Substitutions in a nanobody designed against a bacterial DUF309 protein

The target is a bacterial DUF309 domain-containing protein: MPEADPRFQQAIELFNSQQWYDAHDVFEELWHETGEPERRSLQGILQVAVAQLHLQRGNRRGATILFGEALGRLRRPGTPDLGLDLDGLCAVIQGRLELLQLDGDPESCTVPVLRNSP

The starting binder is a nanobody, numbered sequentially along its chain: EVQLVESGGGVVQPGGSLRLSCAASGFTFSSSYMYWYRQAAGIERELIASIDLFGLIDYADSVKGRFTISRDNSENTMYLQMNSLRAEDTGLYYCVKGERYKSGGRLGTRETHWGQGTLVTVSS

This is the structural model for those sequences.
Amino acid sequence: MPEADPRFQQAIELFNSQQWYDAHDVFEELWHETGEPERRSLQGILQVAVAQLHLQRGNRRGATILFGEALGRLRRPGTPDLGLDLDGLCAVIQGRLELLQLDGDPESCTVPVLRNSP
Amino acid sequence: EVQLVESGGGVVQPGGSLRLSCAASGFTFSSSYMYWYRQAAGIERELIASIDLFGLIDYADSVKGRFTISRDNSENTMYLQMNSLRAEDTGLYYCVKGERYKSGGRLGTRETHWGQGTLVTVSS
């Protein structure tokens, strides 16, 4: 179970401090060691981190694609939440995606964070 | 059987553009690490761009800002858009499939399959 691994909390702390590349690396280690359906949840979270890197690098199109893919992955029925508020995460990235699609400023929205399930 | 088929190479003037494609089959493309390498005559192959299954992209300094890698998982195709081409970009361009592996507690990457290459010539 990835949520029981100490690296899971480490990756969350990196994610929540906006260290997107490092969060990606630690979640990827877990992803390689994790089977479905939990693997699907990790990949969606990984894609959010990579989308944020694309925004930092000025690649709006890359971020748009990855936010869309992450939403589809995380909202798929049967996707485990890993003890996280993934609905809250999806609401934040939906807002960023909508701004990107309207040629607006996605950084005017709340930054994605990983919170415990309510 | 893994197959990687490059296309889009050709002759172009300096400052011109080309778009390379790599059609992939025989594996789960959407879960793969993909690379573009190039090789000029008499020189070792050079990794110029990478894209992983999570969308992380890296470029060699020699092409950064001029080349753009992308993938279309619905078409099992990887692309390389090459702009502002220079004579030193001349070479054989390879599509490469790789896999992550863990060695000594660190993730590494290993190239597992190579295409035949598509020739790019930048010449006045």

Every structure and binding outcome here is a computed prediction, and none comes from measurement.

The first round introduces D52H/D58V/L107K into the binder. In CDR2, Asp52 hydrogen-bonds to target His24 and Asp58 grazes target Tyr21 and Arg57, while Leu107 in CDR3 rests against target Glu28, Glu29 and His32. Upon these substitutions, the complex is predicted to form less readily. No reliable binding pose emerges, and no single change can be blamed.

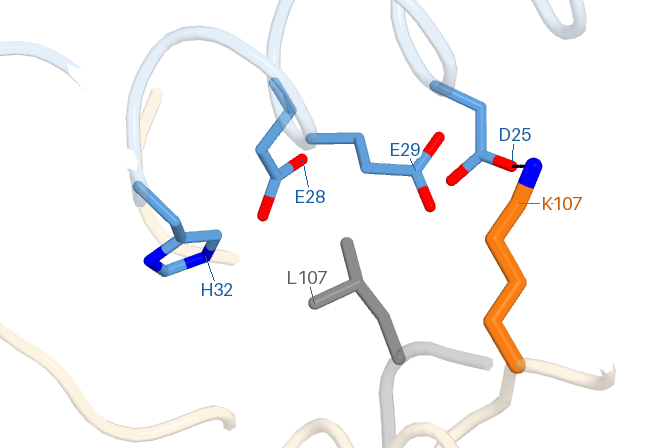
L107K beside target Glu28, Glu29 and His32, with the old side chain gray, the new one orange and target residues blue. Dashes in these pictures mark polar contacts in a single prediction; a bond that most other predictions lack is treated as absent in the text.

The second round, D52H/R100H/L107Q, revisits binder Asp52 and Leu107 and replaces Arg100, which forms a salt bridge with target Glu28 and contacts His32. The mutant looks like a step backward in predicted binding. His100 reaches target Asp25, Glu29 and His32, but His52 and Gln107 make only glancing contact. The binder shifts, and its Phe54 leaves target His24, Glu28 and Trp31 for Gln47 and Leu66. The lost interactions may together have held it in register.

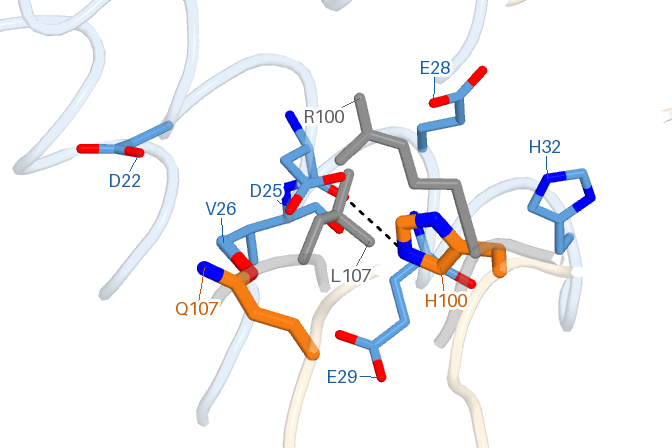
R100H and L107Q near target Asp25, Glu28, Glu29 and His32, with the old binder laid onto the new pose.

In G55W/K102H/L107N, Leu107 changes along with Gly55, whose backbone hydrogen-bonds to target His54, and Lys102, which pairs with target Glu33 near the like-charged Arg7. If these substitutions are made, binding is expected to be far poorer. The binder has no dependable placement. Tryptophan may crowd the glycine site, although its effect is not isolated.

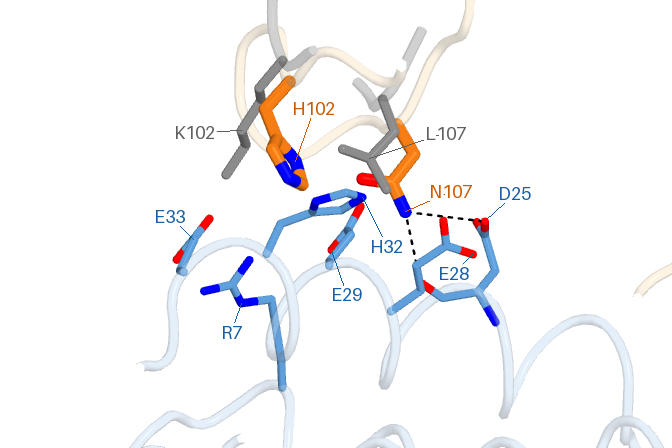
K102H and L107N near target Arg7, Glu28, His32 and Glu33.

G55H/L56T/I57Y alters three consecutive CDR2 residues. Next to Gly55, Leu56 lies against target Tyr21, His24 and Val50, while Ile57 contacts target His54 and bonds through its backbone to target Arg57. With these changes, the modelled complex forms much less readily. No pose can be trusted, perhaps because bulk is added at position 55 while nonpolar surface is removed at 56.

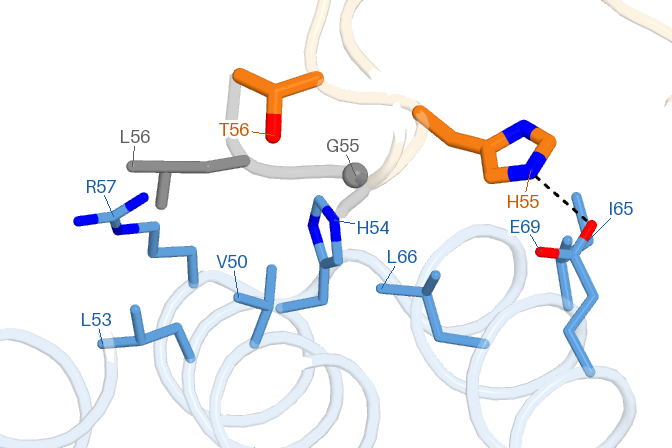
G55H and L56T near target Val50, Leu53, His54 and Leu66.

D58W/R100L/K102H replaces the lightly engaged binder Asp58 and both CDR3 residues that form salt bridges, to target Glu28 and Glu33. The mutant looks like a large step backward in the prediction. Its placement is uncertain, and losing positive charge opposite an acidic surface is one plausible contribution.

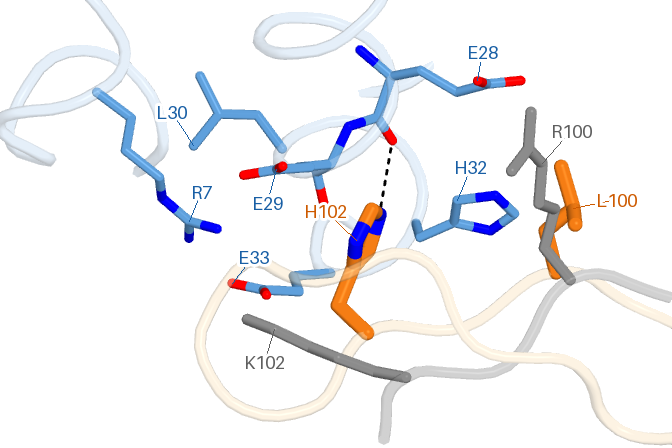
R100L and K102H near target Arg7, Glu28, His32 and Glu33.

L56G removes the binder side chain that meets target Tyr21, His24 and Val50. If it is made, binding is predicted to be far poorer. No credible pose remains, which suggests that leucine supplies important hydrophobic packing, though glycine may also loosen the loop.

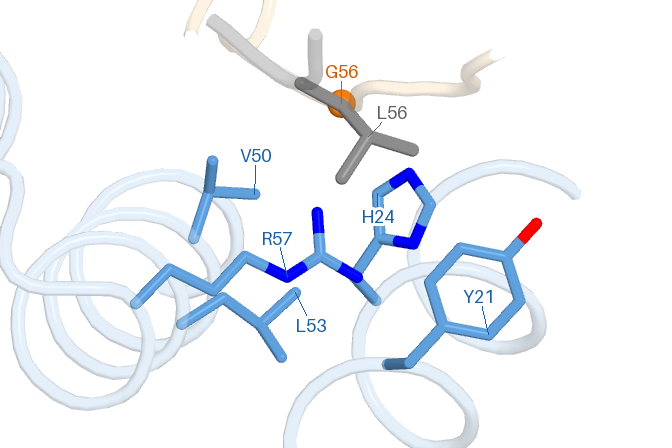
L56G beside target Tyr21, His24 and Val50.

The next round applies D52N/I57T/K102Y, still to the starting design. Binder Asp52 sits near the like-charged target Glu28, Ile57 against target His54, and Lys102 between target Arg7 and Glu33. Upon substitution, the complex is predicted to form more readily, and this variant becomes the baseline. Asn52 retains the hydrogen bond to target His24, Thr57 adds a side-chain bond to target Arg57 alongside the backbone one, and Tyr102 only skims the surface. Relief of charge repulsion and the added bond probably outweigh the lost salt bridge, but the contributions cannot be separated.

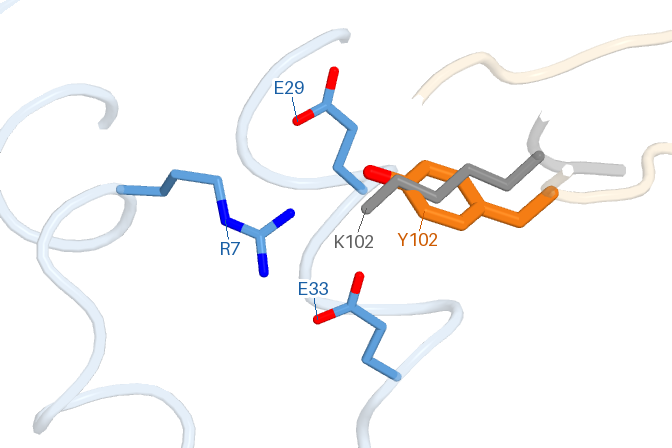
K102Y beside target Arg7, Glu29 and Glu33.

G55Y places a ring where the binder's glycine offers only its backbone to target His54. The mutant looks like a step backward in computed binding. Tyr55 keeps that bond and reaches target Leu66, but binder Tyr33 loses its hydrogen bond to target His32. A large residue here seems to disturb the fit elsewhere, consistent with the tryptophan and histidine rounds.

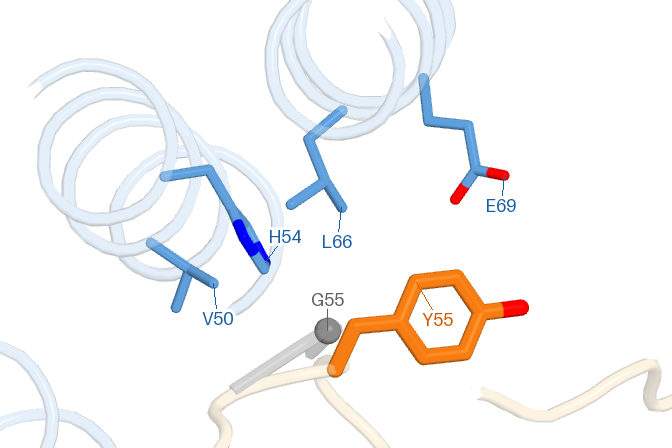
G55Y beside target Val50, His54, Leu66 and Glu69.

F54N replaces the binder ring nestled among target His24, Glu28, Trp31, Gln43 and Leu46. With this substitution, binding is expected to be much weaker. No reliable pose is found, presumably because a small polar amide cannot fill a pocket suited to an aromatic ring.

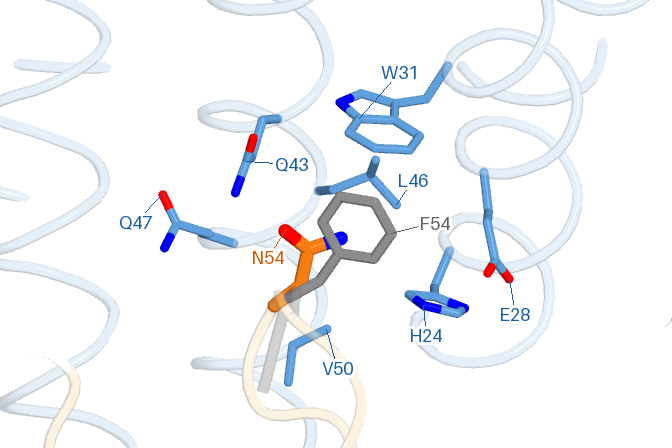
F54N laid onto the earlier pose, among target His24, Trp31, Gln43 and Leu46.

D58I changes binder Asp58, which in the current baseline both touches and hydrogen-bonds to target Tyr21. Upon D58I, the modelled complex forms less readily. Ile58 has no lasting contact, and although binder Leu53 and Asn73 gain hydrogen bonds to target Gln43 and Glu69, binder Arg19 approaches the like-charged target Arg61. The polar link to Tyr21 appears worth keeping.

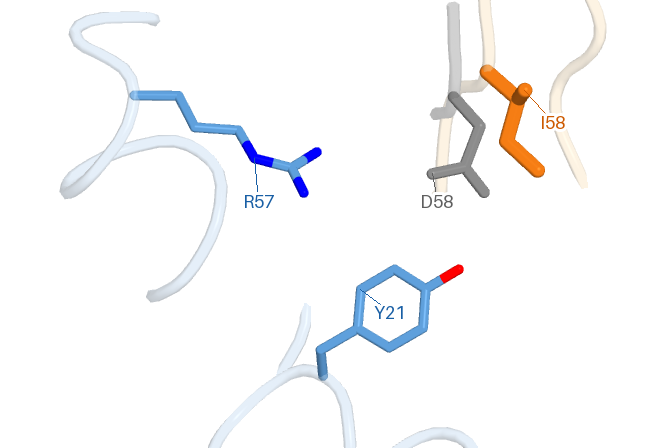
D58I beside target Tyr21 and Arg57.

F54W enlarges the binder ring in the pocket lined by target Trp31 and Leu46. Predicted binding takes a step backward. Trp54 hydrogen-bonds to target Glu28 and extends to Gln47 and Val50, yet binder Tyr33, Gly55 and Asp58 lose their bonds to target His32, His54 and Tyr21, respectively. The indole apparently fits only at the expense of the surrounding interface.

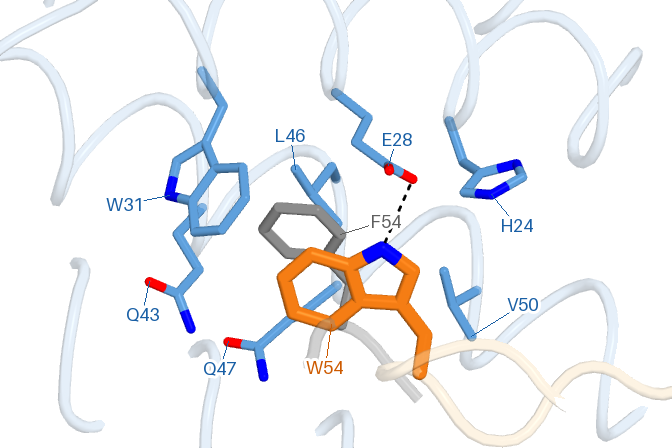
F54W among target Glu28, Trp31, Gln47 and Val50.

F54Y adds just a hydroxyl to the same ring beside target Trp31 and Leu46. If it is made, binding is predicted to be far poorer. The binder cannot be placed with confidence, possibly because the hydroxyl would be buried without room or a partner.

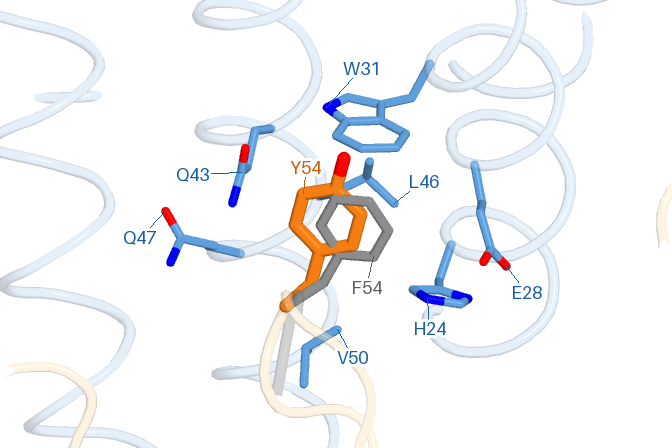
F54Y laid onto the earlier pose, among target Trp31, Gln43, Leu46 and Gln47.

N52L/L53F/L56Y replaces binder Asn52, bonded to target His24, binder Leu53, against target Trp31, and binder Leu56, against target Tyr21, His24 and Val50. Upon these changes, the complex is expected to form much less readily. No convincing pose results, and the loss of a polar partner may combine with crowding from the larger rings.

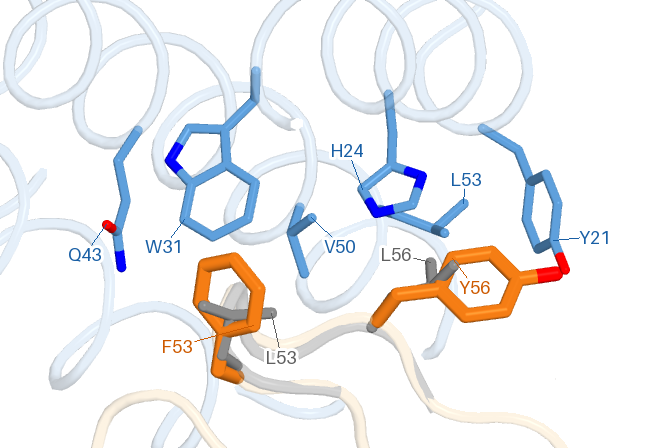
L53F and L56Y laid onto the earlier pose, near target Tyr21, His24, Trp31 and Val50.

G108I alters a CDR3 glycine that has no persistent contact with the target. The mutant looks like an improvement in predicted binding and becomes the baseline. Ile108 makes no such contact either, but binder Tyr33 now packs against target His32. The effect is probably indirect, perhaps through a stiffer loop.

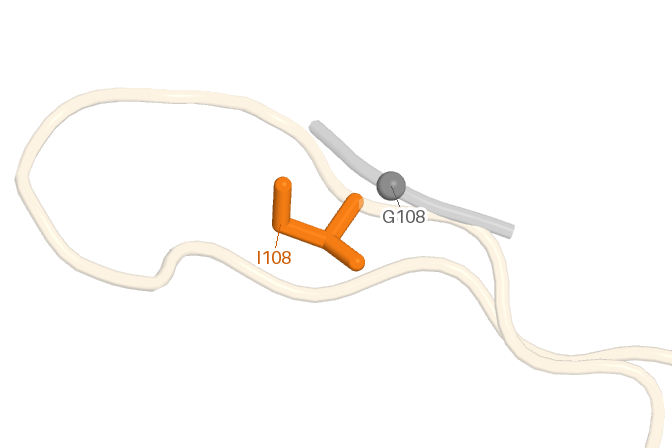
G108I, with no target residue close enough to be drawn.

S31T adds a methyl group to a CDR1 serine that also lacks stable contact with the target. If it is made, binding is expected to be poorer. Thr31 meets target Trp31, and the backbones of binder Leu53 and Arg100 gain bonds to target Gln43 and His32, while binder Asp58 stops packing against target Tyr21. These contacts do not clearly explain the result.

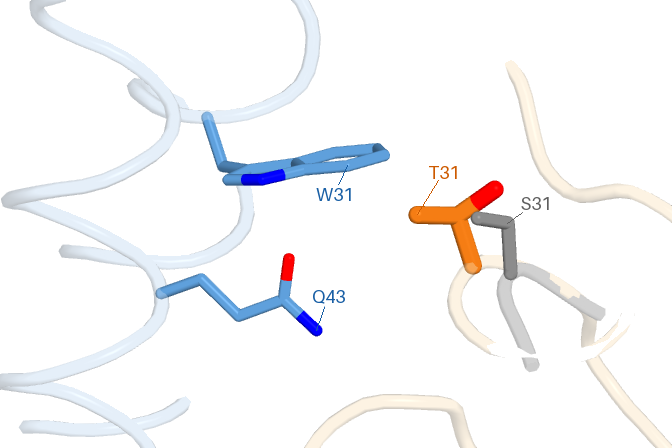
S31T beside target Trp31 and Gln43.

Y33F removes the hydroxyl from binder Tyr33, which hydrogen-bonds to target Glu28 and His32 and leans on the latter. Upon Y33F, the complex is predicted to form far less readily. Phe33 merely brushes Glu28, and binder Leu107 also loses its packing against His32. The hydroxyl thus appears to anchor this side of the interface.

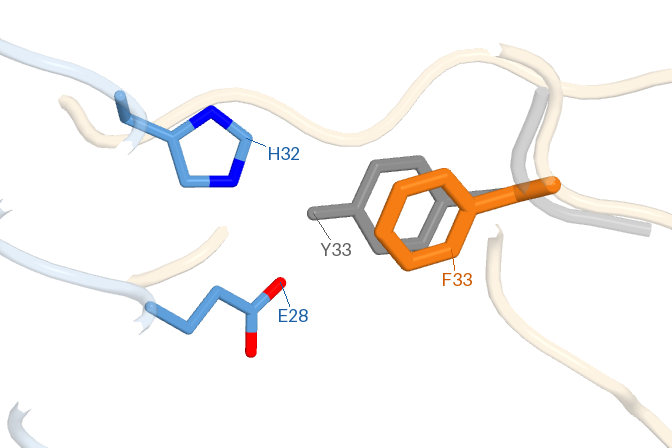
Y33F beside target Glu28 and His32.

F29L shrinks a CDR1 residue with no sustained contact with the target. The mutant looks like an improvement in computed binding and is retained. Leu29 is equally disengaged, so the contacts offer no explanation, although a change in the loop's internal packing is possible.

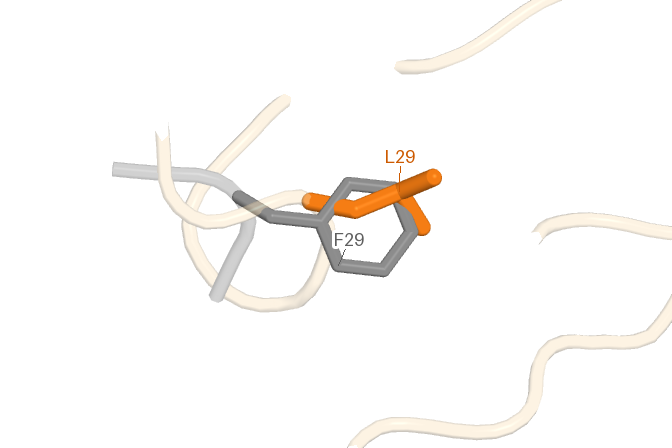
F29L, with no target residue close enough to be drawn.

The best design overall carries F29L/D52N/I57T/K102Y/G108I and is predicted to bind far better than the starting nanobody: EVQLVESGGGVVQPGGSLRLSCAASGFTLSSSYMYWYRQAAGIERELIASINLFGLTDYADSVKGRFTISRDNSENTMYLQMNSLRAEDTGLYYCVKGERYYSGGRLITRETHWGQGTLVTVSS

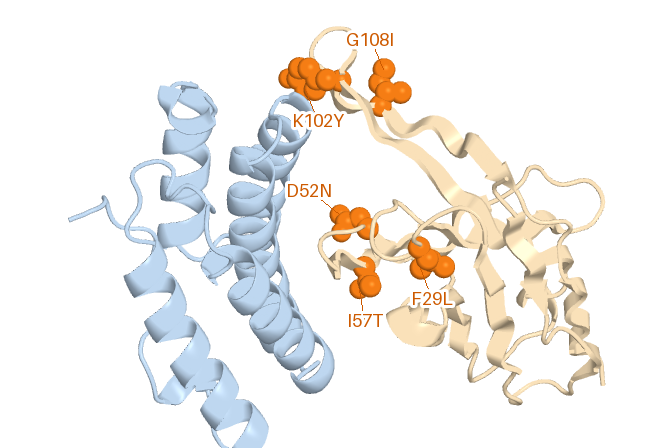
The final complex, with the target pale blue, the binder pale orange and the side chains that differ from the start as orange spheres.

For this target, the predictions favor a closely fitted CDR2, with phenylalanine at binder position 54 in the pocket around target Trp31 and Leu46, glycine at 55, and leucine at 56 against target Tyr21, His24 and Val50. Around this core they favor hydrogen bonds, notably from Tyr33 to target Glu28 and His32 and from Asp58 to target Tyr21. The neutral polar Asn52, Thr57 and Tyr102 are supported as a group, and in the final model they bond to target His24, Arg57 and Arg7, respectively. Binder Arg100 and Leu107 cover target Glu28 and His32, though neither is tested alone, while Leu29 and Ile108 appear to help without direct contact. The predictions disfavor bulk at position 55, a larger or more polar residue at 54, truncation at 56 and removal of the Tyr33 hydroxyl. Added contacts are no guarantee of better predicted binding when established ones are lost in exchange.